The target is an anti-sigma-factor antagonist from Streptomyces.

Target sequence: MDLHGDRAAIRLTGEVDLGTAPGLRRAICACLGQHRPCALDLHLAEVSFCDCTGLNTLLWARLEAADAGAALVVRGPLQSGVARLLSVTGTDTVLGPLAA

Starting nanobody, numbered sequentially along the chain: QVQLVESGGGVVQTGDSLMLSCTVSGHISPDSDKGWFRQTPRKQREFVAAIVDGGGISIYGNSVKGRFTVSRDNAKNMVYLRMNSLKPEDTAVYFCAVGDEDSGGIFRAEYYQYWGQGTQVTVSS

Modelled complex:
């Protein structure tokens, strides 16, 4: 099987918040619908800021990927502010790539 | 009217880096999707990368992930594609494209309304 069903990737830069959430949702839906991957890699290393709206969008993305038959995998390394947000909200265990 | 002009193509060796530029002029929203596609001699048009929603989100095709970076400079109305670790299979004509805000298919060429003329990138083995 070729790469169409393997992995897809989205790289985020800058801020993940109210202003960027609609575009991220479009990108997620397009990626899942067009590529039909088994996994969606979400690269957050260049994200400098994330707020609760951004976090909710990431959580939504995990559910949307699961509905499409794909695993959402968050790739770091995370910048300290983003890592802190995920830790203090308890979402790092839900979103984390450390589901070892 | 919208005009896109690509530049920066050329002949390079395997492993080299190259940066393509695209100047976007005319009446276009800064939040329009801006993408890069490539076409090989066998007429395969392939999605390469895009900046969605004015530059907060970058998406990459599977064949180029980790090696290419798309970026923008809204003050200069420029979109860039930095290509690292080039391989012979990256040889293609590279096109810059801008989607209308009603465009829904980020990965599909038919949803992009405006296109540049293309710039040739040739990677020698």
């Amino acid at each position: 099987m070729d790469l169409h069903g393997d992995r897809a990737a989205i790289r985020l830069t800058g801020e993940v918040d109210l202003g960027t959430a609609p575009g991220l949702r479009r990108a997620i839906c397009a990626c899942l619908g067009q590529h039909r991957p088994c996994a969606l890699d979400l690269h957050l290393a260049e994200v400098s800021f994330c707020d609760c709206t951004g976090l909710n969008t990431l959580l939504w993305a995990r559910l949307e990927a699961a509905d499409a038959g794909a695993a959402l995998v968050v790739r770091g390394p995370l910048q300290s502010g983003v890592a802190r947000l995920l830790s203090v909200t308890g979402t790092d265990t839900v979103l984390g790539p450390l589901a070892a | 009217q919208v005009q896109l002009v690509e530049s920066g193509g050329g002949v390079v060796q395997t492993g080299d880096s190259l940066m393509l530029s695209c100047t976007v002029s005319g009446h276009i929203s800064p939040d329009s999707d801006k993408g890069w596609f490539r076409q090989t001699p066998r007429k395969q048009r392939e999605f390469v990368a895009a900046i969605v929603d004015g530059g907060g989100i970058s998406i990459y095709g599977n064949s180029v992930k980790g090696r290419f970076t798309v970026s923008r400079d809204n003050a200069k109305n420029m979109v860039y594609l930095r290509m690292n670790s080039l391989k012979p299979e990256d040889t293609a004509v590279y096109f810059c494209a801008v989607g209308d805000e009603d465009s829904g298919g980020i990965f599909r060429a038919e949803y992009y309304q405006y296109w540049g003329q293309g710039t040739q990138v040739t990677v020698s083995s």

All structures and binding effects described here were computed with a model, and none was measured.

The first variant changed I to G at position 59, in the binder's CDR2, where the isoleucine rested against target I10 and A27. The substitution was computed to be strongly unfavorable, and the model could no longer place the nanobody reliably. Glycine has no side chain, so it probably left a gap in a hydrophobic contact while also loosening the backbone. The starting design remained the parent sequence, the best so far and the basis for the next variant.

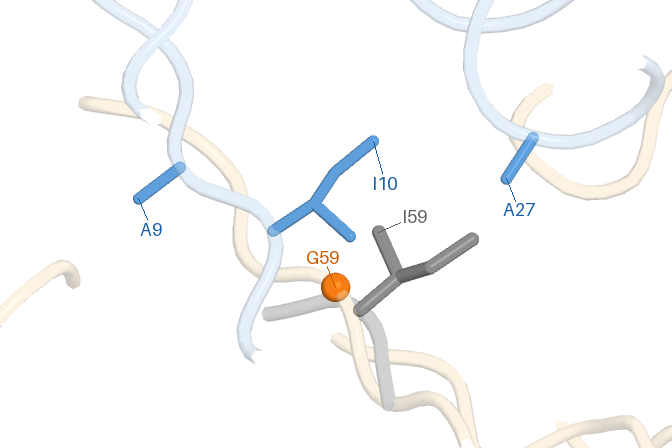
I to G at position 59 beside target A9, I10 and A27, with the old side chain in gray, the new one in orange and target residues in blue. Here and below, any dashes link polar atoms that lie close in one sampled model; the text goes by what most predictions agree on, which may be fewer bonds.

In CDR3, F to S at position 107 replaced a ring that lay against target A30, C31, Q34 and H35. This variant was predicted to bind more weakly and was set aside. Its placement on the target was uncertain, but a small, polar serine would be a poor cover for the nonpolar surface around target A30 and C31.

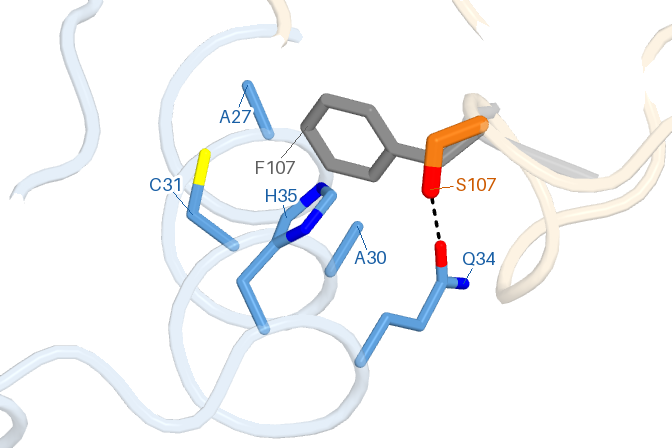
F to S at position 107, with target A27, A30, C31, Q34 and H35.

Next came I to S at position 57, a CDR2 residue in contact with target L12 and L24. The modelled interface deteriorated sharply, leaving no dependable binding geometry, and the parent sequence was kept. The two leucines offer a greasy surface between a strand and a helix, which serine likely could neither fill nor match chemically.

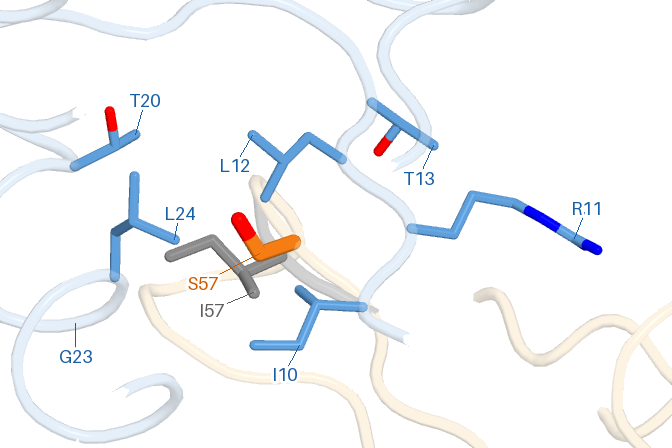
I to S at position 57, overlaid on the parent's pose, with nearby target residues including L12 and L24.

The neighboring glycine made a main-chain hydrogen bond with the main chain of target T13. Changing it, G to I at position 56, was expected to hurt, and the substitution was dropped. The hydrogen bond survived, the isoleucine reached target T20, and binder N62 met target R7, so the contacts do not explain the loss. Perhaps the loop needs a backbone shape that glycine adopts more easily than a branched residue.

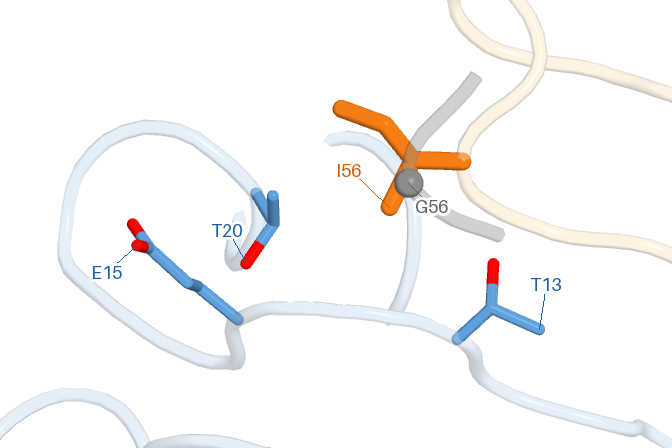
G to I at position 56, with target T13, E15 and T20.

V to T at position 52 altered a CDR2 side chain that sat against G23 in the target's helix. It was predicted to diminish binding greatly and was discarded. The model found no convincing arrangement of the complex. Threonine has nearly the shape of valine but trades a methyl for a hydroxyl, which suggests a cost for burying a polar group against the helix.

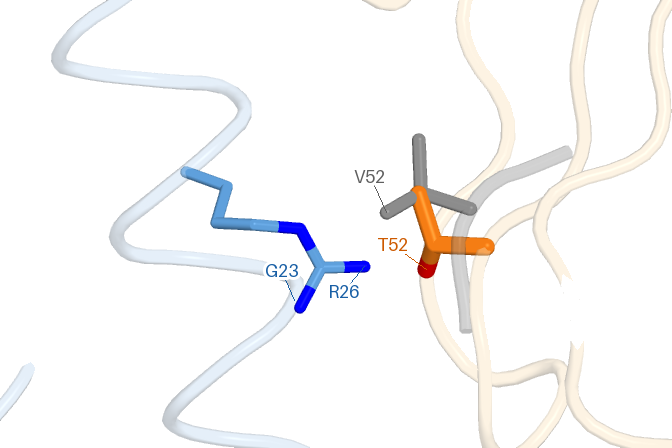
V to T at position 52, with target G23 and R26.

One variant combined I to F at position 57 with I to Y at position 106. The first isoleucine touched target L12 and L24, and the second, in CDR3, touched target R26, A27 and A30. The pair was computed to be highly unfavorable, with no trustworthy pose, and neither was kept. Aromatic rings may be too bulky for these spots, although the damage cannot be assigned to either substitution alone.

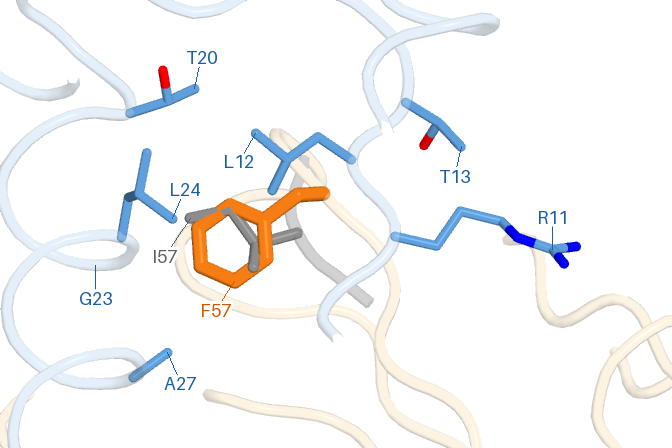
I to F at position 57, with surrounding target residues including L12, G23 and L24.

In CDR1, D to Q at position 33 replaced an aspartate that formed a salt bridge with target R26. Much weaker binding was predicted, so the aspartate stayed. The model lost its certainty about where the binder sat. Glutamine can make hydrogen bonds but is neutral and longer, so the likely cause was the loss of a well-placed negative charge.

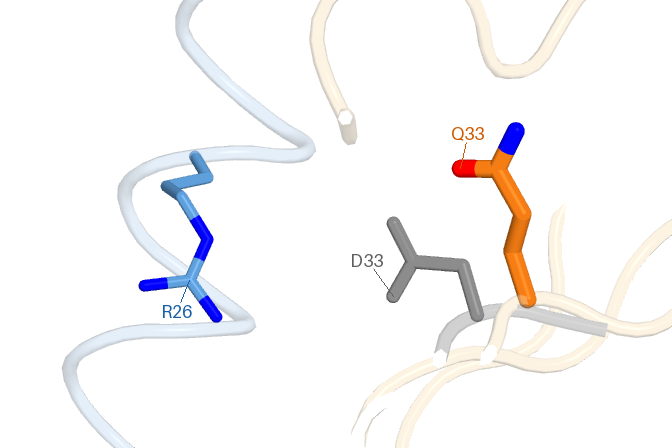
D to Q at position 33, with target R26.

R to L at position 108 changed a CDR3 residue that leaned on target Q34. The modelled interface deteriorated, and the variant was rejected. Leucine still touched that glutamine, but the nanobody shifted. Binder D53 left target G23 and formed a salt bridge with target R26, while binder I57 and F107 gained contacts with target T20 and I10, respectively. However, the main-chain hydrogen bonds from binder G56 to target T13 and from binder S58 to target R11 disappeared. Losing this pairing with the target's strand probably outweighed the gains.

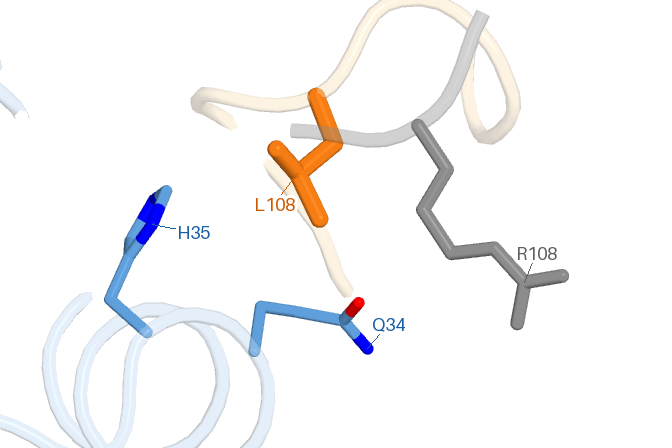
R to L at position 108, with target Q34 and H35.

I to A at position 106 shortened the side chain lying across target R26, A27 and A30. This was expected to hurt badly, and it was not carried forward. No reliable pose emerged. Small alanines leave that face of the target's helix open to a close approach, and a lone methyl group on the binder was presumably too short to reach it.

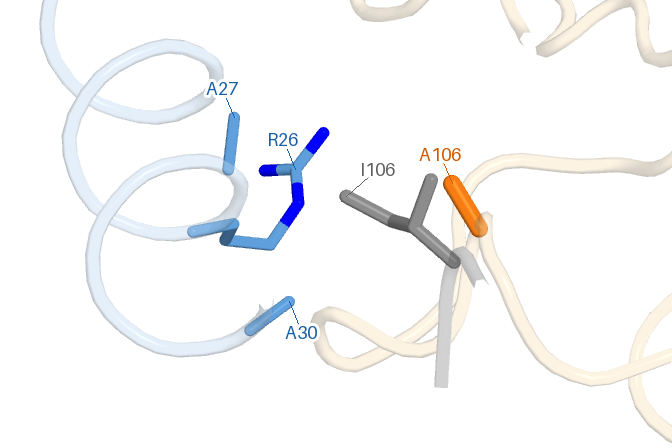
I to A at position 106, with target R26, A27 and A30.

I to A at position 106 was then paired with D to T at position 33, altering both the helix contact and the salt bridge to target R26. The combination was computed to be very unfavorable, again without a credible pose, and the parent sequence stood. Threonine cannot supply the aspartate's charge, but the alanine had already been very damaging by itself, so little can be concluded about the threonine.

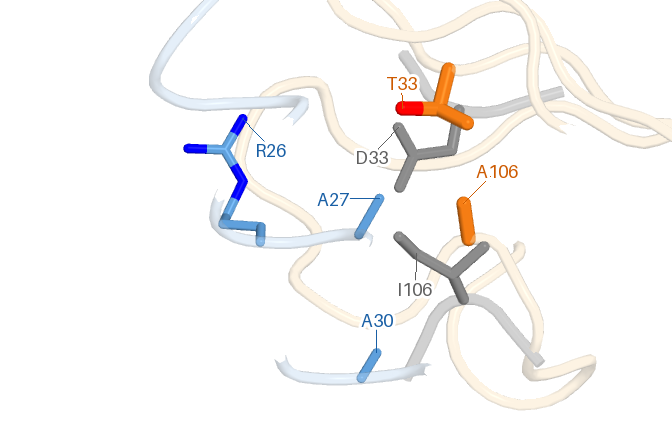
I to A at position 106 and D to T at position 33, with target R26, A27 and A30.

I to M at position 57 put another hydrophobic residue in place of the one touching target L12 and L24. The variant was predicted to bind far more weakly and was abandoned. Its position on the target was unresolved. Taken with the serine and phenylalanine variants, this suggests that hydrophobicity is not enough here and that the compact, branched shape of isoleucine matters.

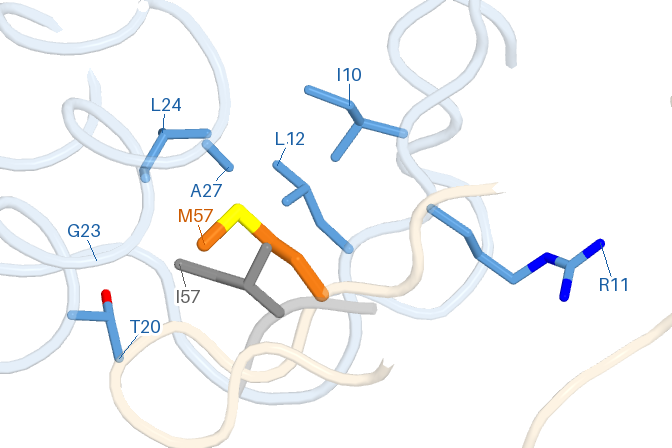
I to M at position 57, with nearby target residues including I10, L12 and L24.

D to P at position 102 changed a CDR3 residue that had no persistent contact with the target. The modelled interface improved, and this variant became the parent sequence. The proline made no lasting contact either, but binder D53 gained a salt bridge with target R26. The benefit was probably indirect, perhaps because proline restricts the backbone and can hold a loop in a useful shape.

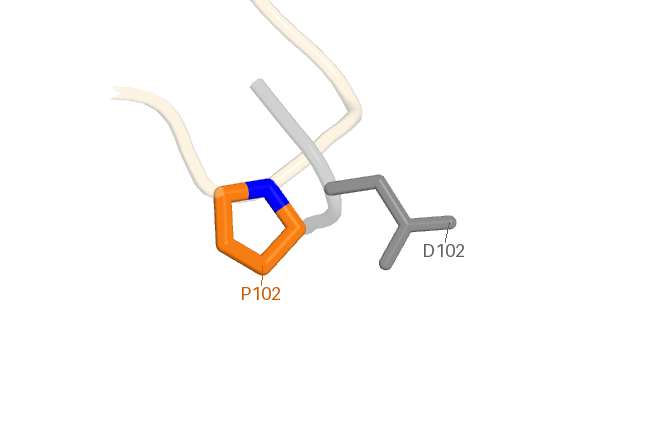
D to P at position 102, with no target residue near enough to be shown.

Two substitutions followed together, S to L at position 58 and G to Y at position 104. The serine shared a main-chain hydrogen bond with target R11, while the glycine only grazed target A30. The pair was predicted to boost binding, and both entered the parent sequence. Leucine kept the hydrogen bond and also lay against target R11, and tyrosine settled against target R26 and C29. Binder P102 now touched target R26, while binder R108 left target Q34. The larger side chains plausibly buried more surface, including the nonpolar stems of the arginines, but their separate contributions are unknown.

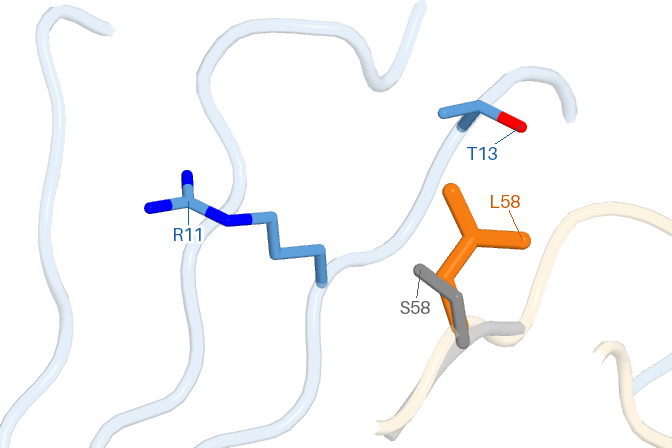
S to L at position 58, with target R11 and T13.

F to L at position 107 replaced the ring that now contacted target A30, C31 and Q34. Tighter binding was predicted, making this variant the parent sequence. Leucine kept those contacts. Binder Y60 gained a main-chain hydrogen bond with target A9, binder G56 added a hydrogen bond to target T13, and binder N62 reached target R7. Meanwhile, binder D53 lost its hydrogen bond to the backbone of target G23, and binder L58 lost its side-chain contact with target R11. Unlike serine, leucine preserved the hydrophobic cover, and being smaller than phenylalanine may have let the binder sit better along the strand.

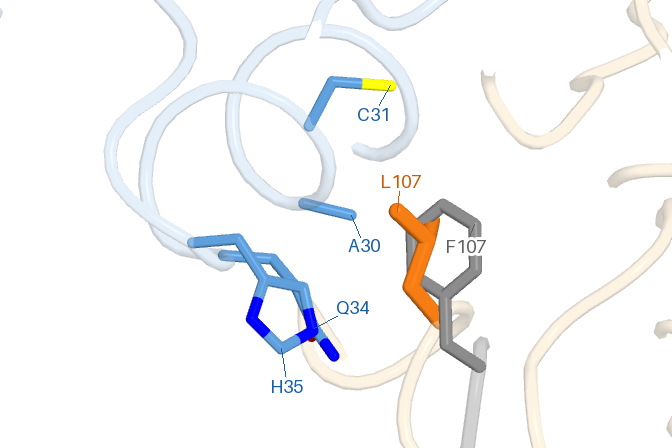
F to L at position 107, with target A30, C31, Q34 and H35.

P to Y at position 102 exchanged the proline that had come to touch target R26. Predicted binding was essentially unchanged, so the proline was retained. Tyrosine touched the same arginine, and binder R108 regained target Q34. Since such different residues served about equally well, the earlier gain here may have owed as much to removing the aspartate as to stiffening the loop.

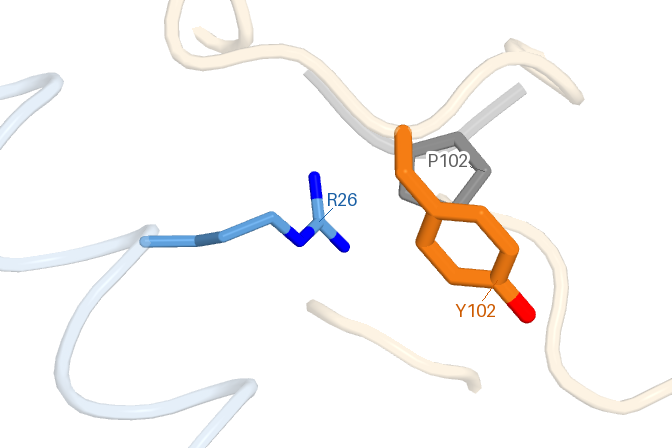
P to Y at position 102, with target R26.

Back in CDR2, G to D at position 55 added a charged side chain where there had been no sustained target contact. It was computed to be strongly unfavorable and was not adopted. The aspartate found no steady partner. Binder G56 lost its extra hydrogen bond to target T13, while binder D53 regained its bond to target G23 and binder R108 touched target Q34. These small changes hardly explain so large a loss, and the turn may simply depend on glycine's backbone freedom.

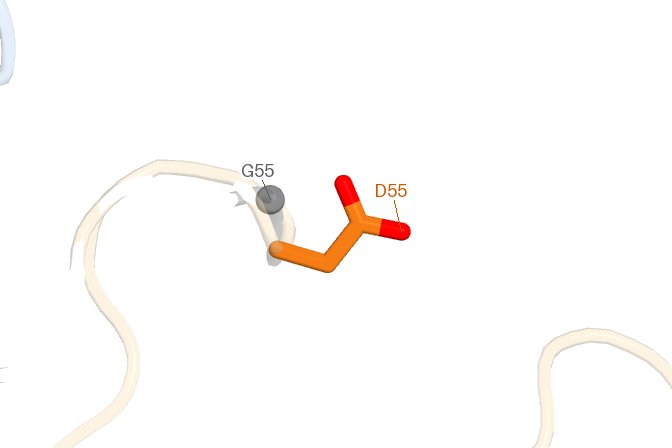
G to D at position 55, with no target residue within drawing range.

Another variant joined V to Q at position 52, where valine met target G23, with G to D at position 55, which lacked a steady contact. The modelled interface deteriorated severely, no pose could be trusted, and the parent sequence was unchanged. A long, polar glutamine would be expected to fit poorly against the helix, but the aspartate alone had caused a large loss, so the glutamine's share is unclear.

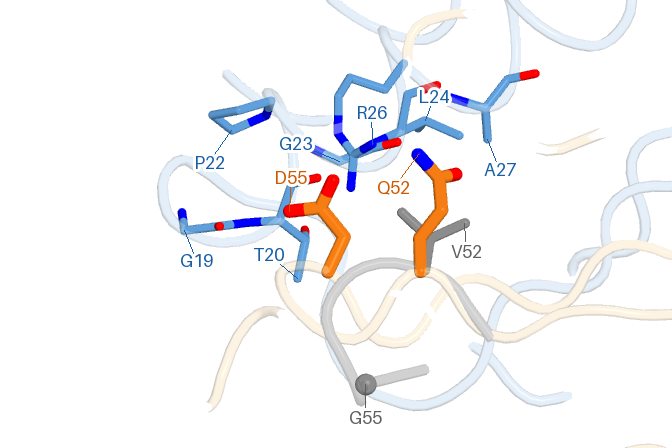
V to Q at position 52 and G to D at position 55, overlaid on the parent's pose, with target residues including P22, G23 and R26.

A to P at position 109 altered a CDR3 residue with no regular contact with the target. The substitution was computed to be about neutral, and the alanine was kept. Proline also stayed clear of the target, although binder I59 lost a contact with target C31. This part of the loop apparently tolerates a stiffer backbone without profiting from it.

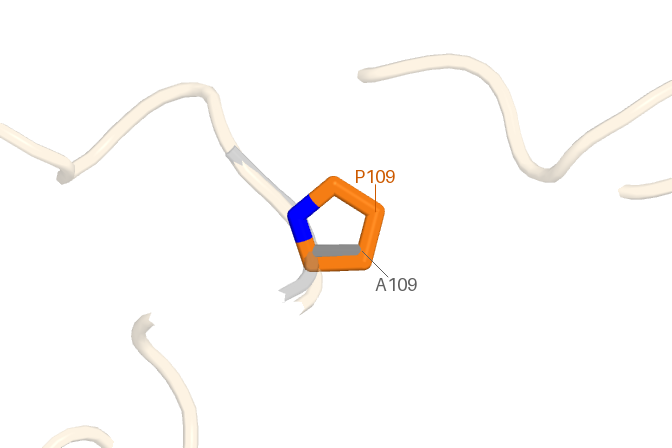
A to P at position 109, with no target residue close enough to appear.

The best design overall carried S to L at position 58, D to P at position 102, G to Y at position 104 and F to L at position 107. It was predicted to bind much more tightly than the starting nanobody, with a confidently modelled interface.

Final sequence: QVQLVESGGGVVQTGDSLMLSCTVSGHISPDSDKGWFRQTPRKQREFVAAIVDGGGILIYGNSVKGRFTVSRDNAKNMVYLRMNSLKPEDTAVYFCAVGDEPSYGILRAEYYQYWGQGTQVTVSS

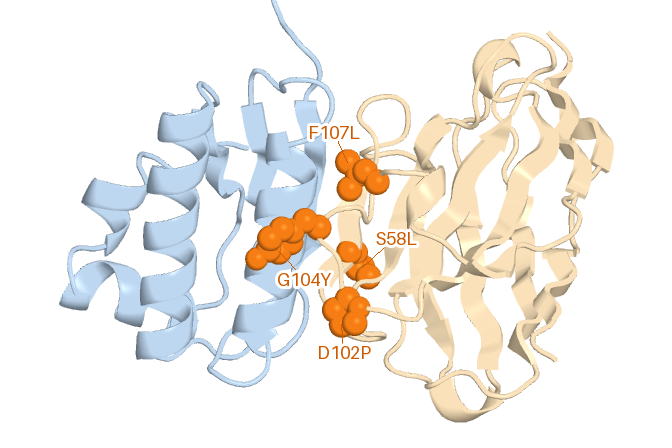
The whole final complex, with the target in pale blue, the binder in pale orange and the side chains that differ from the start as orange spheres.

For this target, the predictions favor a binder that pairs with a strand and covers the adjacent helix. Binder G56, L58 and Y60 make main-chain hydrogen bonds to target T13, R11 and A9. Compact, branched hydrophobic side chains carry the nonpolar contacts: binder V52 against target G23, I57 against L12 and L24, I59 against A27 and C31, and I106 against R26 and A30. At binder position 107, beside target A30, C31 and Q34, leucine is preferred to phenylalanine, and both to serine.

Target R26 is best met by negative charge, from binder D33 and D53, with proline or tyrosine at binder position 102 alongside it. Binder Y104 also covers this arginine, though it was only tested together with L58. The predictions argue against shrinking the hydrophobic contacts or making them polar, reshaping binder I57, neutralizing binder D33, replacing the glycines at binder positions 55 and 56, or any change that pulls the nanobody off the target's strand.